The target was a DUF6455 domain-containing protein from Pleomorphomonadaceae.

Target sequence: MTDRPNIDTAIPHLMGRMASTLGINPAEAFDPATIEAAAERCTHCPDVAACREWLDLAAIRGADRPPELCANHDLFEKAGQIETI

Starting antibody Fv, with heavy chain (HC) and light chain (LC) each numbered sequentially: VH: DVQLQESGPSLVKPSQTLSLTCSVTGDSITKGYWSWIRKFPGNRLEYMGYVSYTGGTKYNPSLKSRISITRDTSKNQYYLDLNSVTTEDTATYYCANEDFEYWGQGTLVTVSA VL: DIVLTQSPATLSVTPGNSVSLSCRASQSVNNLLHWYQQKSHESPRLLIKYAFIRNSGIPSRFRGRGRGTRFRLSINSVETEDFGMYFCQQLISVPYTFGGGTKLEIK

Modelled complex:
């Protein structure tokens, strides 16, 4: 068997939902080390309920920037600026 | 490692209550949302409802008068009660976690006289 | 209820070729759409969450795209293990309805 490994870094549920809401595919936008660090920051997020609430509203009205409460705010904001320009 | 497992009777008579248990290991049902889904003969999947981390529930309106989802946090289990079953309730029943990454193996429940 | 219509109902493919499966929603579900694989006698396996985010352990040959009402699941270079049923599910409103499925079978 001569195939290359097809390994993806695990993306936590709410991180994946946040990235998708912002139009960002982490597997395409970031290298594995960056994804792993982002996942770790999301694991330590202080308010999961506020994150869910923000995401529920964004599903209705849209969103083009991450919320300030997001531990990955700066990461996603940079990636979103590249996508929109 | 999160695991979910359904248990309960495989045969229920019409008009009776179908009662199932989902046992969860590797995660706490005091976090997130916990769902029941069923698959009918012919590969049709139907979402039934959830119980949340607060104990709140939300049900498929087509089942509202017949369905109850409850939990016992001390046992880390949540339950499905479906009242007044008919043969149309024959299906494989699944429990699943919030992001639907983990599902039980499914339990076939046949409703037959 | 939001109706999800999957097409085609059956898709015959030779391993090594690529396929694309369709899911259409009766109203916008934004990006709140998941894709599942289900083989005979197994539980559904989550492949893609939120339109295009691959679930943990899912090979990169599986890719999702779409937003709103039209979604696609692509499988590049289909492998023999990929044969089975594929379902989409919307998560914008309860009941979180599923599509009728696409059967992927060997040609």
């Amino acid at each position: 068997m001569t195939d290359r490994p097809n390994i993806d870094t695990a993306i936590p549920h709410l991180m994946g939902r946040m990235a998708s809401t912002l139009g960002i595919n982490p597997a395409e936008a970031f290298d594995p080390a960056t994804i792993e660090a982002a996942a770790e920051r999301c694991t330590h997020c202080p308010d999961v309920a506020a994150c869910r609430e923000w995401l529920d509203l964004a599903a209705i009205r849209g969103a083009d920037r991450p919320p300030e409460l997001c531990a990955n705010h700066d990461l996603f904001e940079k990636a979103g600026q590249i996508e929109t320009i | 490692d999160v695991q979910l497992q359904e248990s309960g009777p495989s045969l229920v008579k019409p008009s009776q209550t179908l009662s199932l248990t989902c046992s969860v290991t590797g995660d706490s049902i005091t976090k997130g949302y916990w769902s029941w889904i069923r698959k009918f003969p012919g590969n049709r999947l139907e979402y039934m409802g959830y119980v949340s981390y607060t104990g709140g529930t939300k049900y498929n309106p087509s089942l509202k008068s017949r369905i109850s989802i409850t939990r016992d946090t001390s046992k880390n289990q949540y339950y499905l009660d479906l009242n007044s079953v008919t043969t149309e309730d024959t299906a494989t029943y699944y429990c699943a976690n919030e992001d639907f990454e983990y599902w039980g193996q499914g339990t076939l429940v046949t409703v037959s006289a | 209820d939001i109706v999800l219509t999957q097409s085609p109902a059956t898709l015959s493919v030779t391993p090594g070729n690529s396929v694309s499966l369709s899911c259409r929603a009766s109203q916008s579900v934004n990006n709140l759409l998941h894709w599942y694989q289900q083989k005979s006698h197994e539980s559904p396996r989550l492949l893609i969450k939120y339109a295009f985010i691959r679930n943990s352990g899912i090979p990169s040959r599986f890719r999702g795209r779409g937003r709103g009402t039209r979604f696609r699941l692509s499988i590049n270079s289909v492998e023999t293990e990929d044969f089975g049923m594929y379902f989409c599910q919307q998560l914008i409103s309860v009941p979180y309805t599923f599509g009728g499925g696409t059967k992927l079978e060997i040609k």

All structures and binding effects here came from computation, and none was measured.

## Round 1

HC Tyr33Arg + LC Ile53Thr + LC Arg54Tyr was predicted to be severely damaging, leaving no reliable pose. HC Tyr33 had packed against target Arg52, and LC Ile53 against target Gly16 and Ser20, while LC Arg54 only grazed the target. Placing one arginine beside another may have caused repulsion.

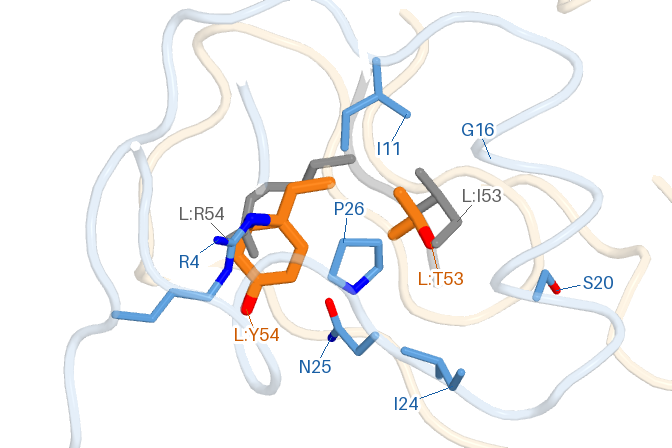
LC Ile53Thr and Arg54Tyr are shown with target Gly16, Ser20 and Asn25, with old side chains gray, new ones orange and target residues blue. Only one of the repeated predictions is pictured each time, with dashes for its possible hydrogen bonds; the text follows the consensus of the predictions, so the two can differ.

## Round 2

With HC Tyr53Trp + LC Tyr50Gly + LC Ile92Val, predicted binding was far weaker, and the complex could not be modelled confidently. HC Tyr53 and LC Ile92 had been peripheral, but LC Tyr50 had hydrogen-bonded to target His13 and packed against His13 and Arg17. Losing its ring was the likeliest cause.

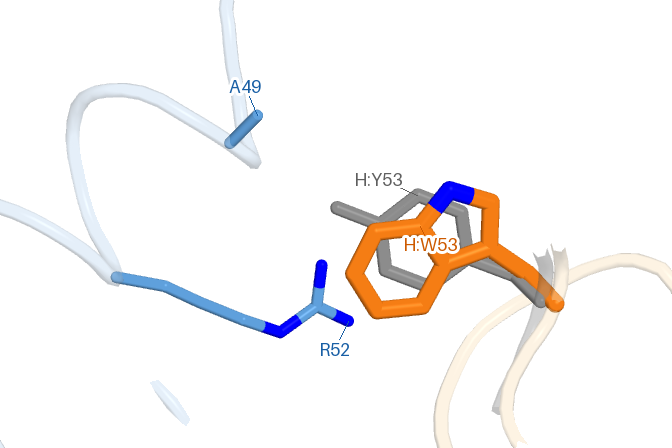
HC Tyr53Trp is overlaid on the earlier pose, with target Ala49 and Arg52.

## Round 3

HC Glu98Arg + LC Tyr50His + LC Arg54His was far inferior by the score and gave no dependable pose. HC Glu98, in CDR-H3, had formed a salt bridge with target Arg52, so reversing its charge probably replaced attraction with repulsion. Shortening LC Tyr50 may have added to the cost.

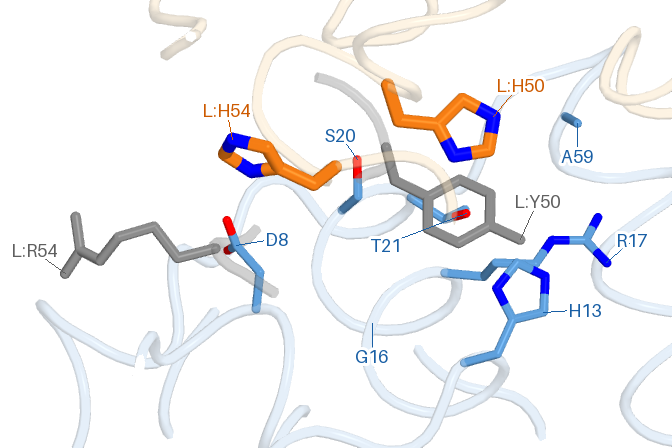
LC Tyr50His and Arg54His appear with target His13, Arg17 and Ser20.

## Round 4

HC Glu98Trp + LC Lys49Asn + LC Ser56Trp made predicted binding much weaker, with the pose unresolved. Tryptophan could not supply the HC Glu98 salt bridge, and asparagine was perhaps too short to reach the target Ile11 backbone as LC Lys49 had. LC Ser56 had made only glancing contact.

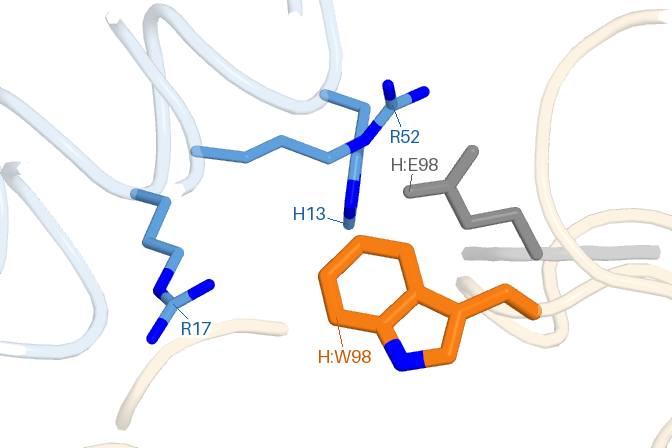
HC Glu98Trp is superimposed on the earlier pose, with target His13, Arg17 and Arg52.

## Round 5

LC Asn31Thr was predicted to be advantageous and entered the parent sequence. This CDR-L1 position kept its hydrogen bond to target Ser20 but stopped packing there, while LC Ile92 gained packing on target Ala59. The compact, branched threonine may have let the loops sit more closely.

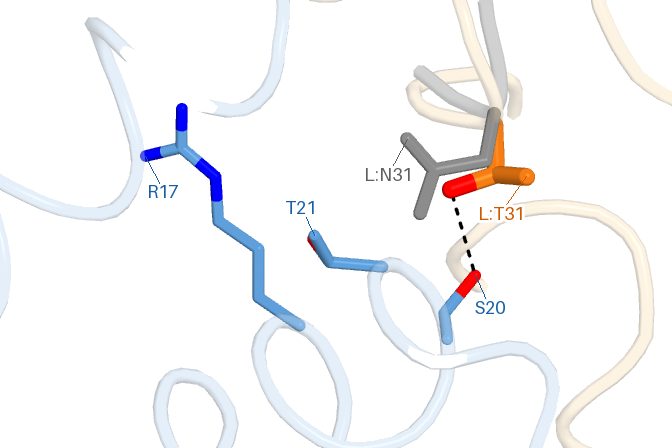
LC Asn31Thr is shown with target Arg17, Ser20 and Thr21.

## Round 6

For LC Thr31Trp + LC Ile53Thr + LC Ser56His, predicted binding was much weaker and no credible pose emerged. A bulky ring replaced the hydroxyl bonded to target Ser20, and LC position 53 lost hydrophobic surface beside the same helix. Either could have mattered.

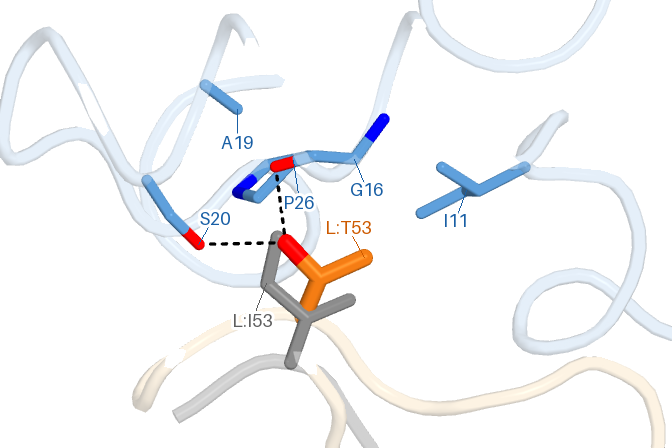
LC Ile53Thr appears with target Gly16, Ala19 and Ser20.

## Round 7

LC Asn30Ser + LC Thr31Ser + LC Ile92Leu was predicted to be highly damaging, with the docking uncertain. LC Asn30 had hydrogen-bonded to the backbone of target Ala59, against which LC Ile92 packed. Serine may have been too short for that bond, though the contacts did not explain so large a loss.

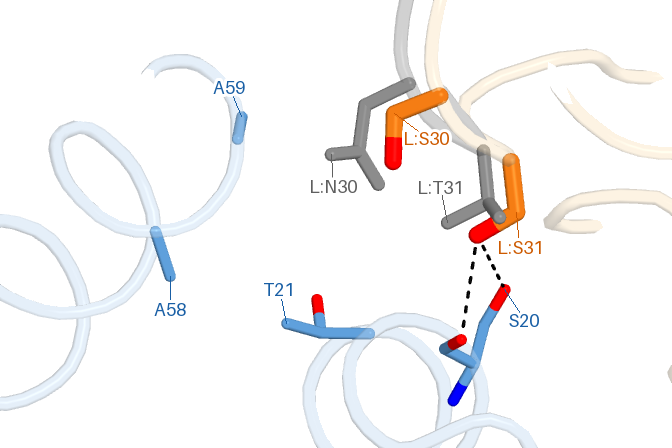
LC Thr31Ser and Asn30Ser are drawn with target Ser20, Thr21 and Ala59.

## Round 8

By the score, HC Asp99Phe + LC Asn30Tyr + LC Phe52Tyr was greatly inferior, and it yielded no trustworthy pose. Large rings replaced small residues touching target His13 and Ala59, possibly crowding them. LC Phe52, which had lain across target Ser20, Gly23, Ile24 and Asn25, gained a hydroxyl that may not have fitted.

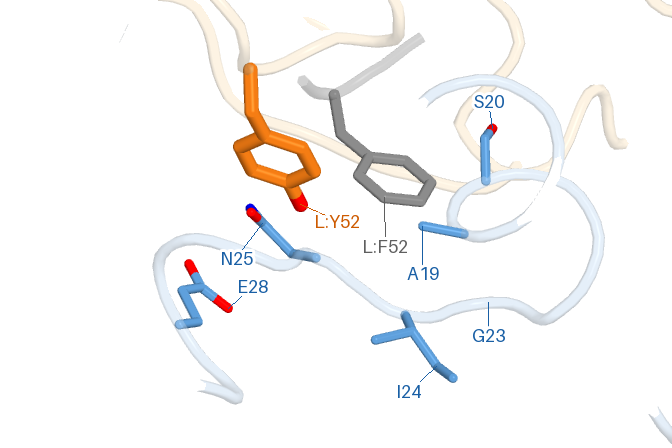
LC Phe52Tyr is shown with target Ser20, Gly23, Ile24 and Asn25.

## Round 9

LC Lys49Trp was predicted to be tolerated, scoring about the same, and was not kept. This framework position traded its hydrogen bond to the target Ile11 backbone for packing on Ile11, His13 and Gly16. Elsewhere, HC Glu98 lost a hydrogen bond to target His13, and LC Leu32 and Tyr50 lost some packing, perhaps cancelling the gain.

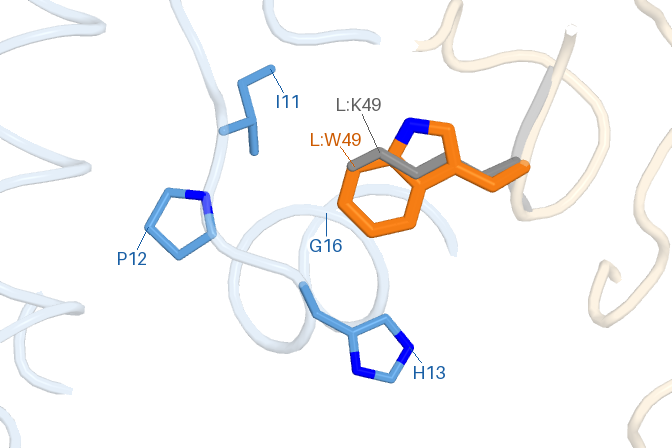
LC Lys49Trp appears with target Ile11, His13 and Gly16.

## Round 10

LC Tyr50Val alone made predicted binding far weaker, and no convincing pose remained. In the parent sequence, this CDR-L2 tyrosine lay along target Gly16, Arg17 and Ser20. A short, branched valine presumably could not cover that stretch of helix.

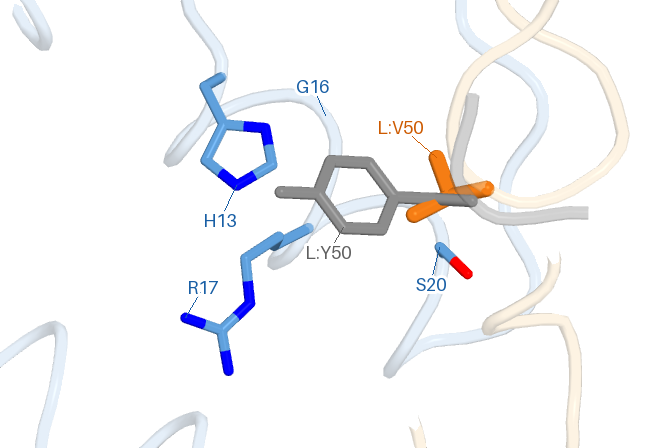
LC Tyr50Val is drawn with target Gly16, Arg17 and Ser20.

## Round 11

HC Gly32Ile + HC Glu98Asp + LC Asn30Asp was markedly inferior by the score. HC Asp98 kept the salt bridge to target Arg52 but lost its hydrogen bond and packing with target His13, suggesting that length mattered as well as charge. LC Asp30, lacking an amide donor, lost the bond to target Ala59, and HC Ile32 made no lasting contact.

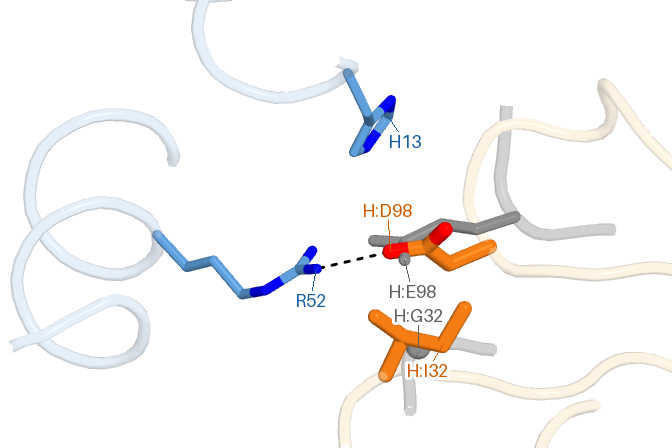
HC Glu98Asp and Gly32Ile are shown with target His13 and Arg52.

## Round 12

With LC Lys49Trp + LC Ile53Leu + LC Ile92Leu, predicted binding was stronger, and all three joined the parent sequence. LC Trp49 again covered target Ile11, His13 and Gly16. LC Leu53 kept target Gly16 and exchanged Ser20 for Asn25, LC Leu92 stayed on target Ala59, and HC Tyr53 gained packing on target Arg52. Since the tryptophan alone had been neutral, the gain apparently needed one or both leucines.

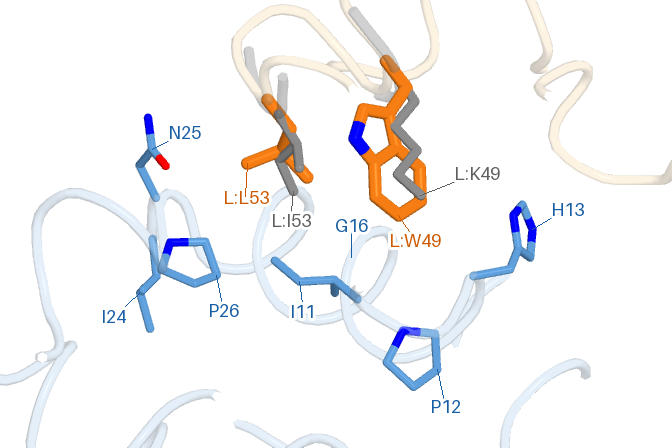
LC Ile53Leu and Lys49Trp appear with target Ile11, His13, Gly16 and Asn25.

## Round 13

HC Gly32Tyr + LC Tyr50Leu + LC Phe52Trp was predicted to be very damaging and could not be placed reliably. Leucine removed the hydroxyl with which LC Tyr50 bonded to target His13. The larger rings may also have crowded the target, at Arg52 for HC Tyr32 and at the Gly23 loop for LC Trp52.

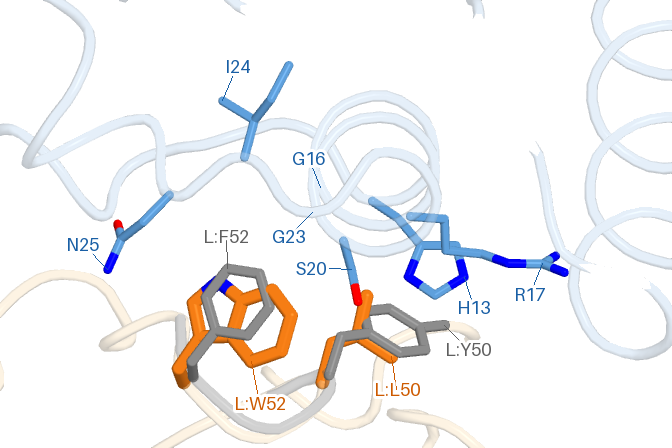
LC Phe52Trp and Tyr50Leu are drawn with target His13, Arg17, Ser20 and Gly23.

## Round 14

LC Leu32Gln left predicted binding essentially unchanged, so the parent sequence stood. Both side chains packed on target Ala59, suggesting that this contact did not require a fully hydrophobic residue.

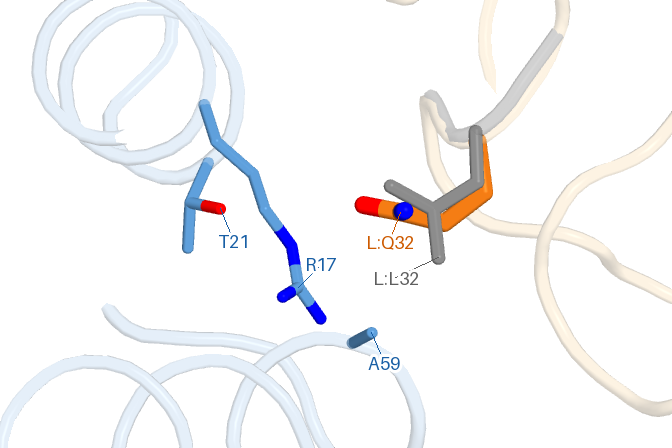
LC Leu32Gln is shown with target Arg17, Thr21 and Ala59.

## Round 15

Predicted binding was far weaker with HC Gly32Tyr + HC Tyr33Gln + LC Tyr50His. Neither new HC residue held steady contact, so the packing of HC Tyr33 on target Arg52 disappeared. LC His50 retained only target Arg17, losing His13 and Ser20. The pose shifted, and new hydrogen bonds elsewhere evidently did not compensate.

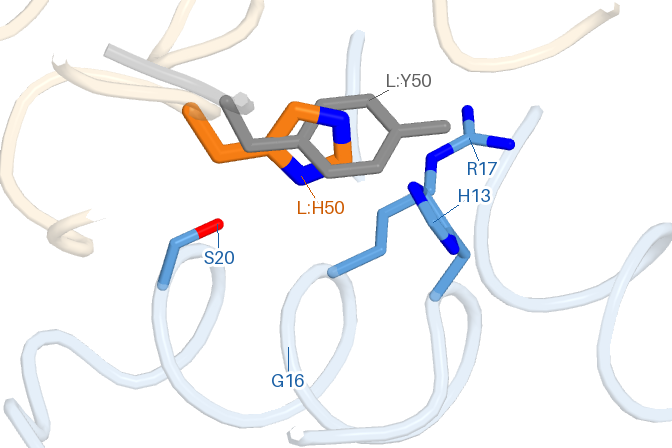
LC Tyr50His appears with target His13, Arg17 and Ser20.

## Round 16

HC Glu98Asn + LC Phe52Ile + LC Ser56Arg was inferior by the score. Neutral HC Asn98 lost both target Arg52 and His13, and in the shifted pose HC Tyr33 and Tyr53 also left Arg52. LC Ile52 gained a backbone bond to target Asn25 but no longer covered Gly23 or Ile24. LC Arg56 packed on target Asp8 without forming a salt bridge.

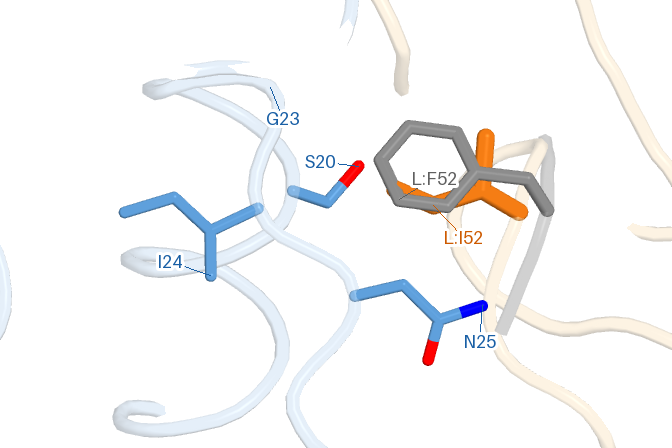
LC Phe52Ile is drawn with target Ser20, Gly23, Ile24 and Asn25.

## Round 17

HC Asp99Ser + LC Leu32Gln + LC Ser56Leu was predicted to be advantageous and became the parent sequence. HC Ser99 still packed on target His13, and LC Gln32 added a hydrogen bond to target Arg17 that it had not made alone. LC Leu56 exchanged a bond to the target Asp8 backbone for packing on Asp8 and Ala10. Together these may have outweighed HC Tyr53 leaving target Arg52 and LC Arg63 approaching the like-charged target Arg4.

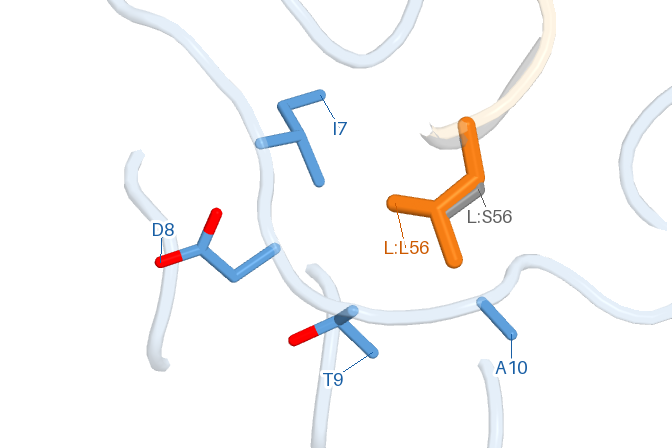
LC Ser56Leu is shown with target Asp8, Thr9 and Ala10.

## Round 18

With LC Tyr50Leu, predicted binding was weaker, and the parent sequence was retained. Leucine still packed on target Arg17 and Ser20 but lost all contact with His13, and LC Gln32 lost its bond to target Arg17. New polar contacts from LC Asn30 and Arg63 apparently could not replace the tyrosine's reach.

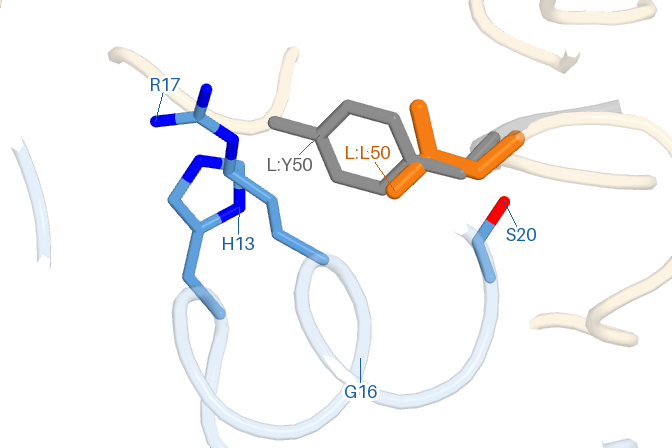
LC Tyr50Leu appears with target His13, Arg17 and Ser20.

## The design and its target

The best design came from round 17 and was far superior to the start by the score, with a confidently predicted interface. It carried HC Asp99Ser + LC Asn31Thr + LC Leu32Gln + LC Lys49Trp + LC Ile53Leu + LC Ser56Leu + LC Ile92Leu.

Final sequence: VH: DVQLQESGPSLVKPSQTLSLTCSVTGDSITKGYWSWIRKFPGNRLEYMGYVSYTGGTKYNPSLKSRISITRDTSKNQYYLDLNSVTTEDTATYYCANESFEYWGQGTLVTVSA VL: DIVLTQSPATLSVTPGNSVSLSCRASQSVNTQLHWYQQKSHESPRLLIWYAFLRNLGIPSRFRGRGRGTRFRLSINSVETEDFGMYFCQQLLSVPYTFGGGTKLEIK

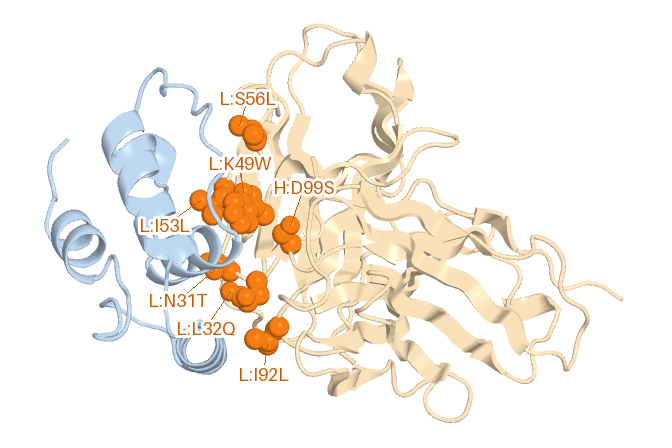
The whole final complex is shown with the target pale blue, the binder pale orange and side chains that differ from the start as orange spheres.

The predictions favored a binder centered on the target helix from His13 to Ser20. The clearest preferences, each tested alone, were tyrosine at LC 50, spanning that helix, and threonine at LC 31, hydrogen-bonding to target Ser20.

Combined mutations gave less direct support for the rest. At target Arg52, the favored partners were a long acid, HC Glu98, and an aromatic ring, HC Tyr33. LC Phe52 covered the target Gly23 to Asn25 loop, while LC Asn30, Gln32 and Leu92 met target Ala59. LC Trp49, Leu53 and Leu56 supplied hydrophobic packing around target Ile11, Gly16 and Ala10, and small HC Ser99 fitted beside target His13.

The predictions argued most directly against smaller residues at LC 50. They also suggested avoiding positive charge facing target Arg52, any shortening or neutralizing of HC Glu98, and added bulk at HC 32 or LC 30, 31 and 52.